# Shaping a nanobody against a Paraburkholderia antitoxin domain

The starting design is a nanobody that meets its target, a Paraburkholderia protein with an antitoxin Xre/MbcA/ParS-like toxin-binding domain, through all three CDR loops and part of its framework.

Target: MESDRDESRRVSINFRDELLAKDWPDAKRVAESAGIQPGSNPDQYLGHLRSSGAMLGVWSAPERAYRYPDFQFNSYGALRTEVSDLLKLLPSDEEDRGGWRRVFWLYSPHALLNGETPAHVFVIEPQRVLDAARREFGEPNECW

Starting design: EVQLVESGGGLVQAGGSLRLSCVASGIISSKSVMAWYRQPPGNERDWVATITRDDTFYADSVKGRFTVSRDNAKNTLYLQMNSLEPEDTATYYCWDMNNQIWGQGTLVTVSS

The two are predicted to dock like this:
């Protein structure tokens, strides 16, 4: 029914808004952690990292800017090396409407992770998240 | 603990070429985002080039003249610098974004 699809859209909008309220770093804050000097364009620089599959950003329509989900960074702000492995396993950039398809997967409870979110587990046990992503999006095989 | 050590700096005439190396003393992932920066005398440290797992990109001032690459077997990051100009004179630093570590730097002087 049309009302069921309207409710699903409303739930997704609420989830997006909840996630954006987490105050994830913007391009300037991420670039400062990377040592990018004054005068550089942090949005352009991080855009290259996004397109190369090294980093995940989500488009914030209200701010007209990208925000960078915090699961990717350790407590010192350093980028985790496993991020690029994970992003290669998740749905392609062409289908990832401003990063939100990947982020919804990362921040939703997952059965293979005992009901924890991939983002939470990734900080502690990144290989479990990679294995879950392989099962959900990868080719079937015996290696799991 | 990882340490980065740059080498290959020195004096070179304008128009010349030089290759810098950055050797890591510990494990560096081939997926690490690594970069070269340079600090001209009396100035701020400026970004030069970045290498990711699958891509490279460069500051406008060095595009076409500099090439960043890595040799994972040797745990080494390289910067090939061609068509050097006096404005390229600086101390060059290696940076690992994933470990947030800097090397100690290597001085490049380009004479006119």

Numbering runs sequentially along each chain. All structures and binding outcomes here are computer predictions, not measurements.

The binder's CDR3 lies against target Ala34, Leu49, Met55 and the loop around Leu79. CDR2 and the framework cover the target helix bearing Tyr45 and His48. Binder Lys31 and Arg53 form salt bridges with target Asp85, and binder Asp54 pairs with target Lys88. Each variant is made from the template, the best design so far, and compared with it.

## CDR3 and the surrounding loops

The Met97→Phe, Gln100→Leu variant is likely to bind far more avidly than the starting design. Phe97 keeps methionine's contacts with target Ala34, Leu49 and Met55, and adds packing and a backbone hydrogen bond with Leu79. Leu100 gives up glutamine's hydrogen bond to target Ser33 but spreads across Ala34, Tyr76, Gly77 and Ala78. Fuller hydrophobic coverage probably accounts for the gain, although neither replacement can be credited alone. This variant becomes the template.

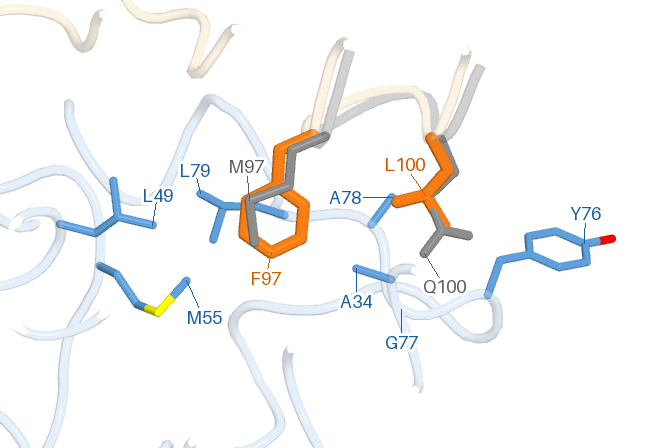
Met97→Phe and Gln100→Leu near target Ala34, Leu49 and Leu79, with old side chains gray, new ones orange and target residues blue. Throughout, dashed lines are the polar contacts of just the one model drawn; the text goes by what most predictions agree on, which may be fewer bonds.

Carrying Arg53→Lys and Leu100→Asn, the binder is predicted to attach much less firmly. The complex has no reliable modelled arrangement, so the cause is uncertain. Lysine keeps the charge that pairs with target Asp85, whereas asparagine puts a polar amide where leucine covers Ala34 and Ala78.

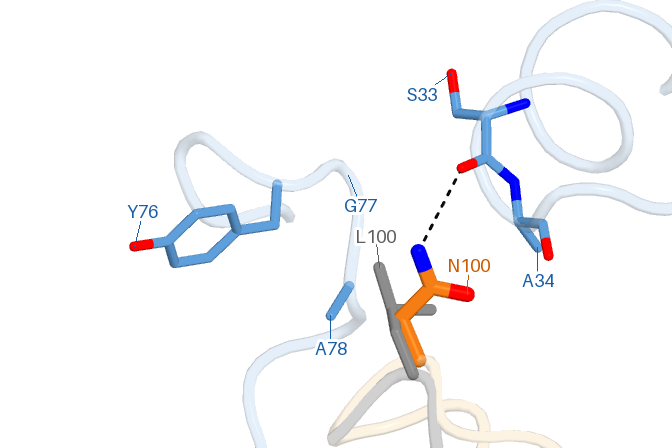
Leu100→Asn beside target Ala34, Tyr76 and Ala78.

With Asn98→Asp and Leu100→Phe, the design is probably a far weaker binder, again without a dependable placement. Asn98 hydrogen-bonds to the backbone of target Leu79, and aspartate lacks its side-chain donor. Phenylalanine may also be too bulky for leucine's niche.

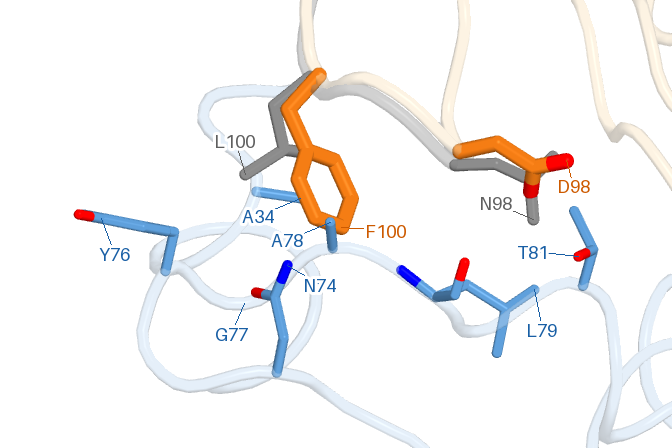
Asn98→Asp and Leu100→Phe, laid onto the template's pose near target Ala34, Ala78 and Leu79.

Relative to the template, Val33→Trp with Asp55→Asn seems to strongly disfavor complex formation, and no clear binding mode emerges. Binder Val33 fits against target Leu49 and Leu79, where an indole ring may find no room. The effect of neutralizing Asp55, beside target Ser52, cannot be separated out.

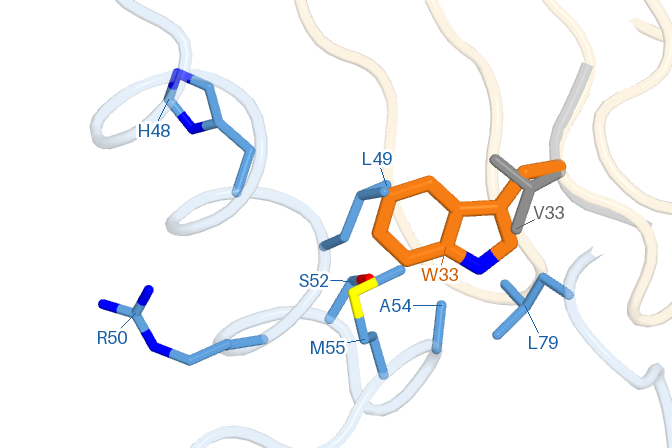
Val33→Trp, laid onto the template's pose near target Leu49 and Leu79.

Asp55→Ile with Trp95→Asp is likely a major setback, leaving the binder's position unresolved. A charge replaces the ring resting on target Ala34 and Ile36, while a hydrophobic group replaces the aspartate by Ser52. Either mismatch could be responsible.

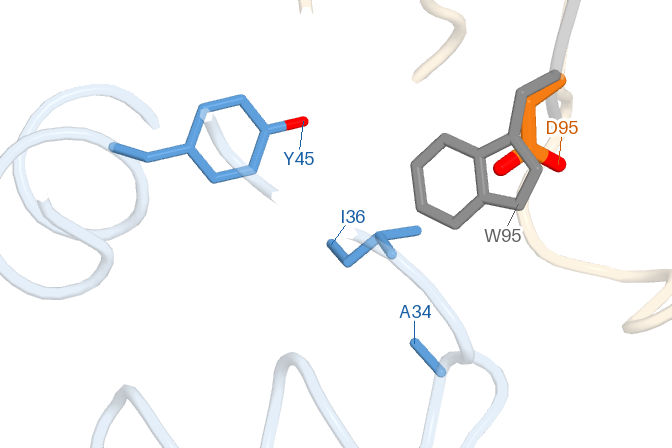
Trp95→Asp, laid onto the template's pose near target Ala34 and Ile36.

## Around target Tyr45 and the Leu79 loop

Probably, Thr50→Ile leaves the binder holding the target more tightly. Threonine's hydrogen bond to target Tyr45 gives way to packing, and binder Phe97 shifts its own packing from Met55 and Leu79 toward that tyrosine. The aromatic ring appears to prefer a nonpolar neighbor here, even at the price of a hydrogen bond. Ile50 joins the template.

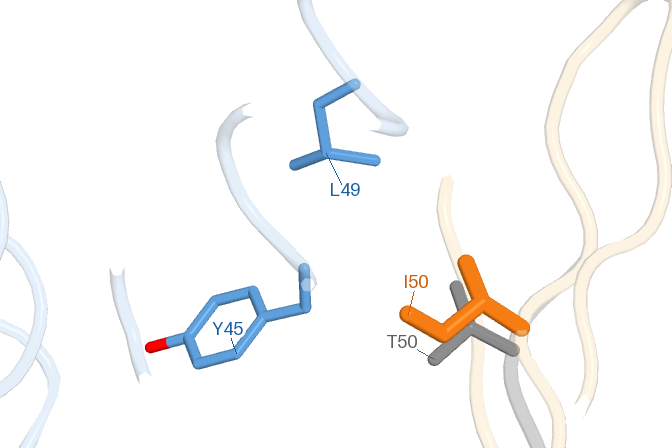
Thr50→Ile beside target Tyr45 and Leu49.

The Asn98→Asp, Leu100→Arg variant is expected to bind far less avidly. Arg100 hydrogen-bonds to the backbone of target Ser33 and Tyr76, but Asp98 only grazes the target, and both it and binder Phe97 lose their hydrogen bonds to Leu79. The new polar contacts apparently do not repay that loss and the cost of two charges at the interface.

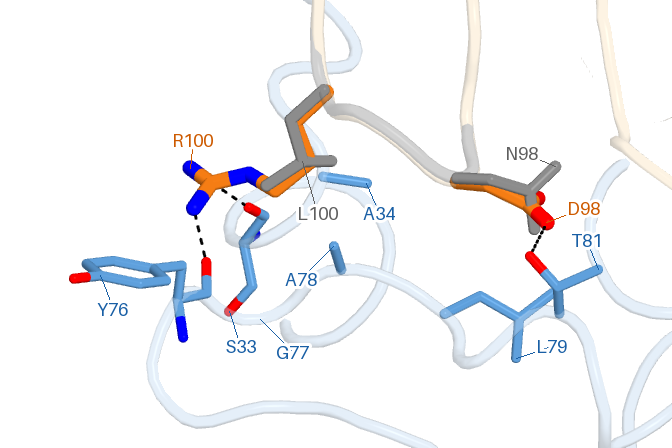
Asn98→Asp and Leu100→Arg near target Ser33, Tyr76 and Leu79.

Carrying Thr52→Val and Phe57→Leu, the binder should attach less firmly. Valine reaches target Leu49 but cannot make threonine's hydrogen bond to Ser52. Leu57 keeps target His48 and trades Ser52 for Gln44. The salt bridges of binder Arg53 and Asp54 also disappear, suggesting that CDR2 sits differently as a whole.

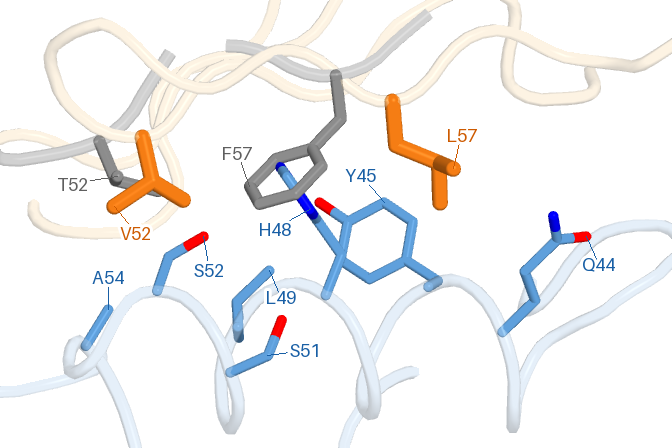
Thr52→Val and Phe57→Leu near target Gln44, His48 and Ser52.

With Phe97→Pro alone, the design is probably a much weaker binder, and the complex cannot be modelled with confidence. Proline removes the aromatic ring that meets target Tyr45 and constrains a backbone that hydrogen-bonds to Leu79. Either change could unsettle CDR3.

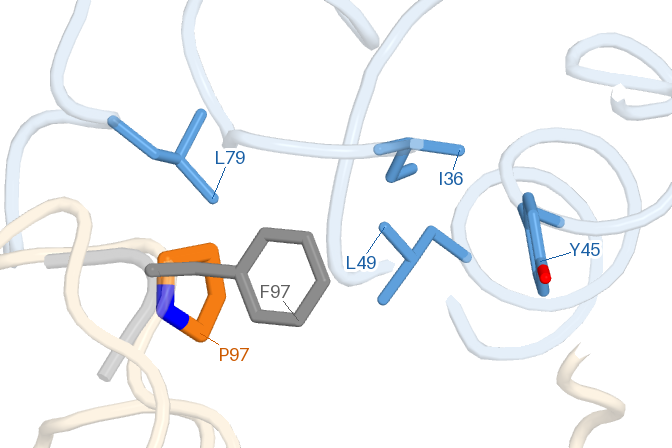
Phe97→Pro near target Tyr45, Leu49 and Leu79.

Relative to the template, Ser32→His with Trp95→Asn seems to favor complex formation. The direct contacts do not explain why: His32, like serine, hardly reaches target Thr81, and Asn95 merely brushes Ala34 and Tyr45 where tryptophan rests on Ala34. Removing the bulky ring may let neighbors settle, since binder Tyr37 now meets target Tyr45 and binder Ile50 meets His48, although some contacts with Leu79 and Thr81 are lost. Both replacements enter the template.

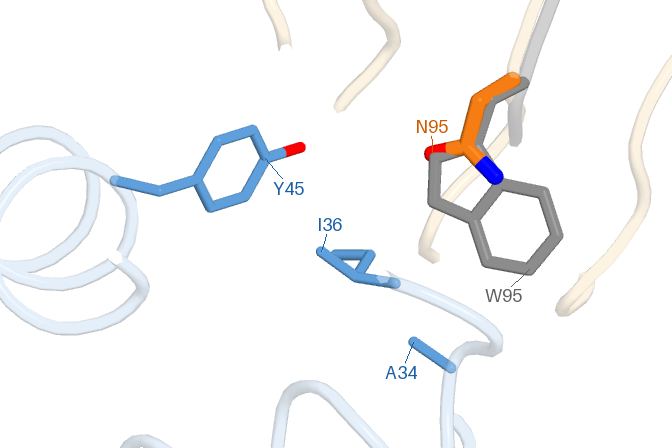
Trp95→Asn near target Ala34, Ile36 and Tyr45.

## The edge at target Thr81, Asp85 and Lys88

Arg53→Val with Asn98→Glu is likely a large step backward. Valine is too short and nonpolar to keep arginine's hydrogen bond to target Ser84 or its salt bridge with Asp85. Glu98 gains a hydrogen bond to target Thr81 but loses the one to the Leu79 backbone, as aspartate does.

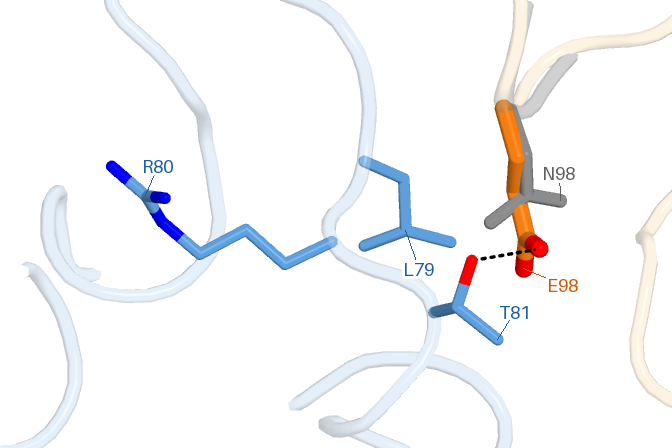
Asn98→Glu beside target Leu79, Arg80 and Thr81.

Arg53→Pro with Asp55→Pro probably leaves the binder holding less tightly. Pro55 still rests on target Ser52, but Pro53 makes no lasting contact, giving up Ser84 and Asp85. Binder Thr52 and Asp54 lose their polar links to target Ser52 and Lys88, so the prolines may reshape the loop.

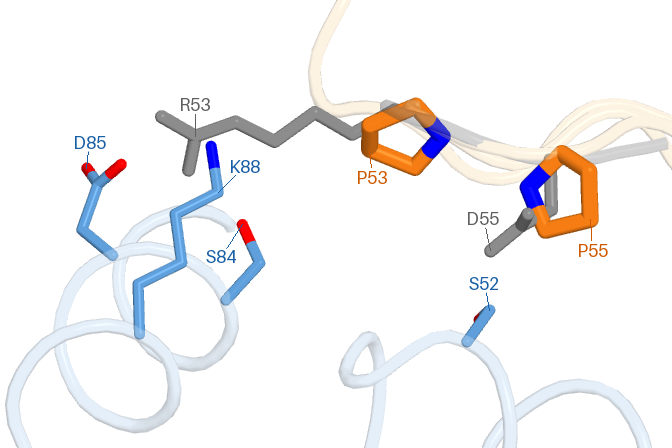
Arg53→Pro and Asp55→Pro near target Ser52, Asp85 and Lys88.

The Lys31→Asn variant is likely to bind about as well as the template. Asparagine exchanges the salt bridge with target Asp85 for hydrogen bonds to that residue and the Thr81 backbone. A neutral polar partner thus appears sufficient here, but with no clear gain the template keeps lysine.

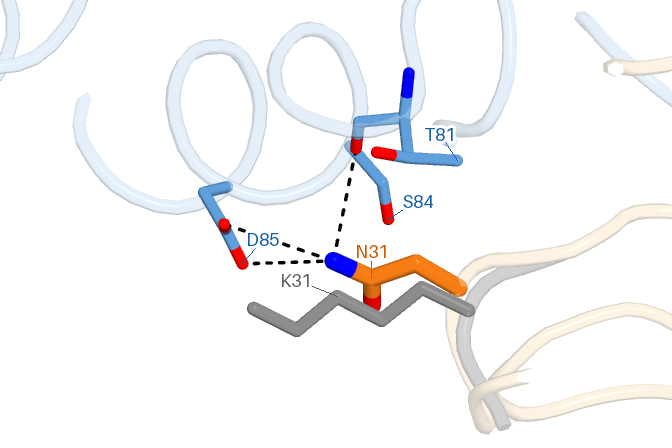
Lys31→Asn beside target Thr81, Ser84 and Asp85.

## The surface around target His48 and Leu49

Carrying His32→Thr and Val33→Ser, the binder is predicted to attach far less firmly. Thr32 loses what is only a faint contact with target Thr81. The more visible change is at binder position 33, where serine scarcely reaches the target Leu49 that valine covers, plausibly leaving a hydrophobic surface underpacked.

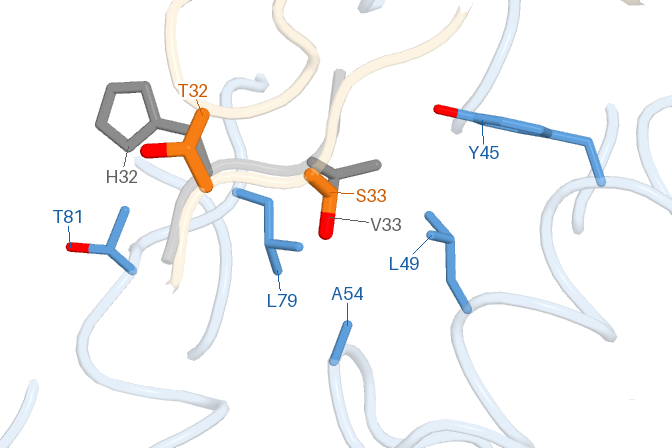
His32→Thr and Val33→Ser near target Leu49, Ala54 and Thr81.

With Phe97→Met and Asn98→Pro, the design is probably a far weaker binder. Methionine retains target Ala34 and Leu49 but misses Tyr45, Met55 and Leu79. Pro98 rests on target Thr81 and cannot donate a hydrogen bond to Leu79. Binder Trp102 also lets go of target Ala34 and Ile36, which suggests that the disturbance spreads beyond CDR3.

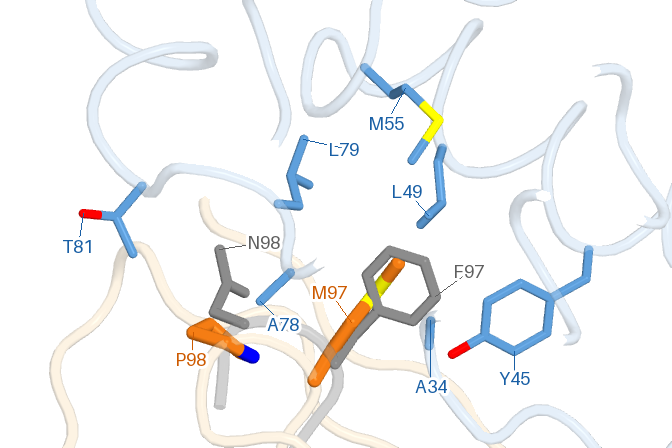
Phe97→Met and Asn98→Pro near target Tyr45, Leu49 and Leu79.

Relative to the template, Ala35→Leu with Phe57→Leu seems to sharply disfavor complex formation. Leu35 packs against target Tyr45, which alanine hardly reaches, but binder Tyr37 and Trp47 lose that tyrosine, perhaps crowded out. Leu57 keeps target His48 and loses Ser52, while binder Trp47 also leaves His48.

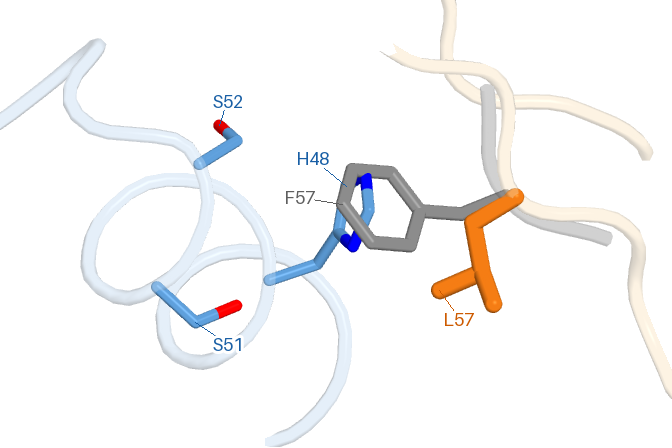
Phe57→Leu beside target His48, Ser51 and Ser52.

## What the predictions favor

The best design carries Ser32→His, Thr50→Ile, Trp95→Asn, Met97→Phe and Gln100→Leu. It is predicted to bind far better than the starting design, with a confidently modelled interface.

Final design: EVQLVESGGGLVQAGGSLRLSCVASGIISSKHVMAWYRQPPGNERDWVAIITRDDTFYADSVKGRFTVSRDNAKNTLYLQMNSLEPEDTATYYCNDFNNLIWGQGTLVTVSS

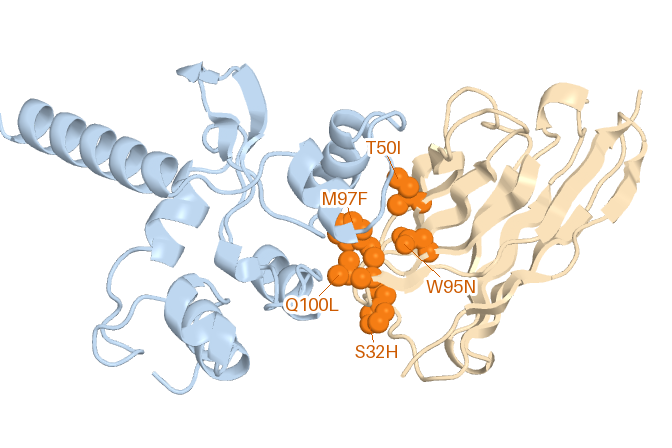
The final complex, with the target pale blue, the binder pale orange and side chains that differ from the start shown as orange spheres.

The predictions favor a hydrophobic center of well-matched sizes. Binder Phe97 spans target Ala34, Tyr45, Leu49, Met55 and Leu79, while binder Val33 covers Leu49 and Leu100 lies on Ala34 and Ala78. Around target Tyr45 and His48, the binder offers Ile50 and the aromatic Tyr37, Trp47 and Phe57, with room left by a small Ala35. Position 95 accepts a neutral asparagine in place of a large ring.

At the rim, the favored binder residues are specific polar partners: Asn98 for the target's Leu79 backbone, Thr52 for Ser52, Arg53 for Ser84 and Asp85, and Asp54 for Lys88. Lysine and asparagine serve about equally at binder position 31.

The predictions argue against acidic residues at binder positions 95 and 98, prolines in the contacting loops, leucine at 35 or 57, and departures from Val33, Arg53 or Leu100. These replacements mostly come in pairs, so their individual costs remain inferences.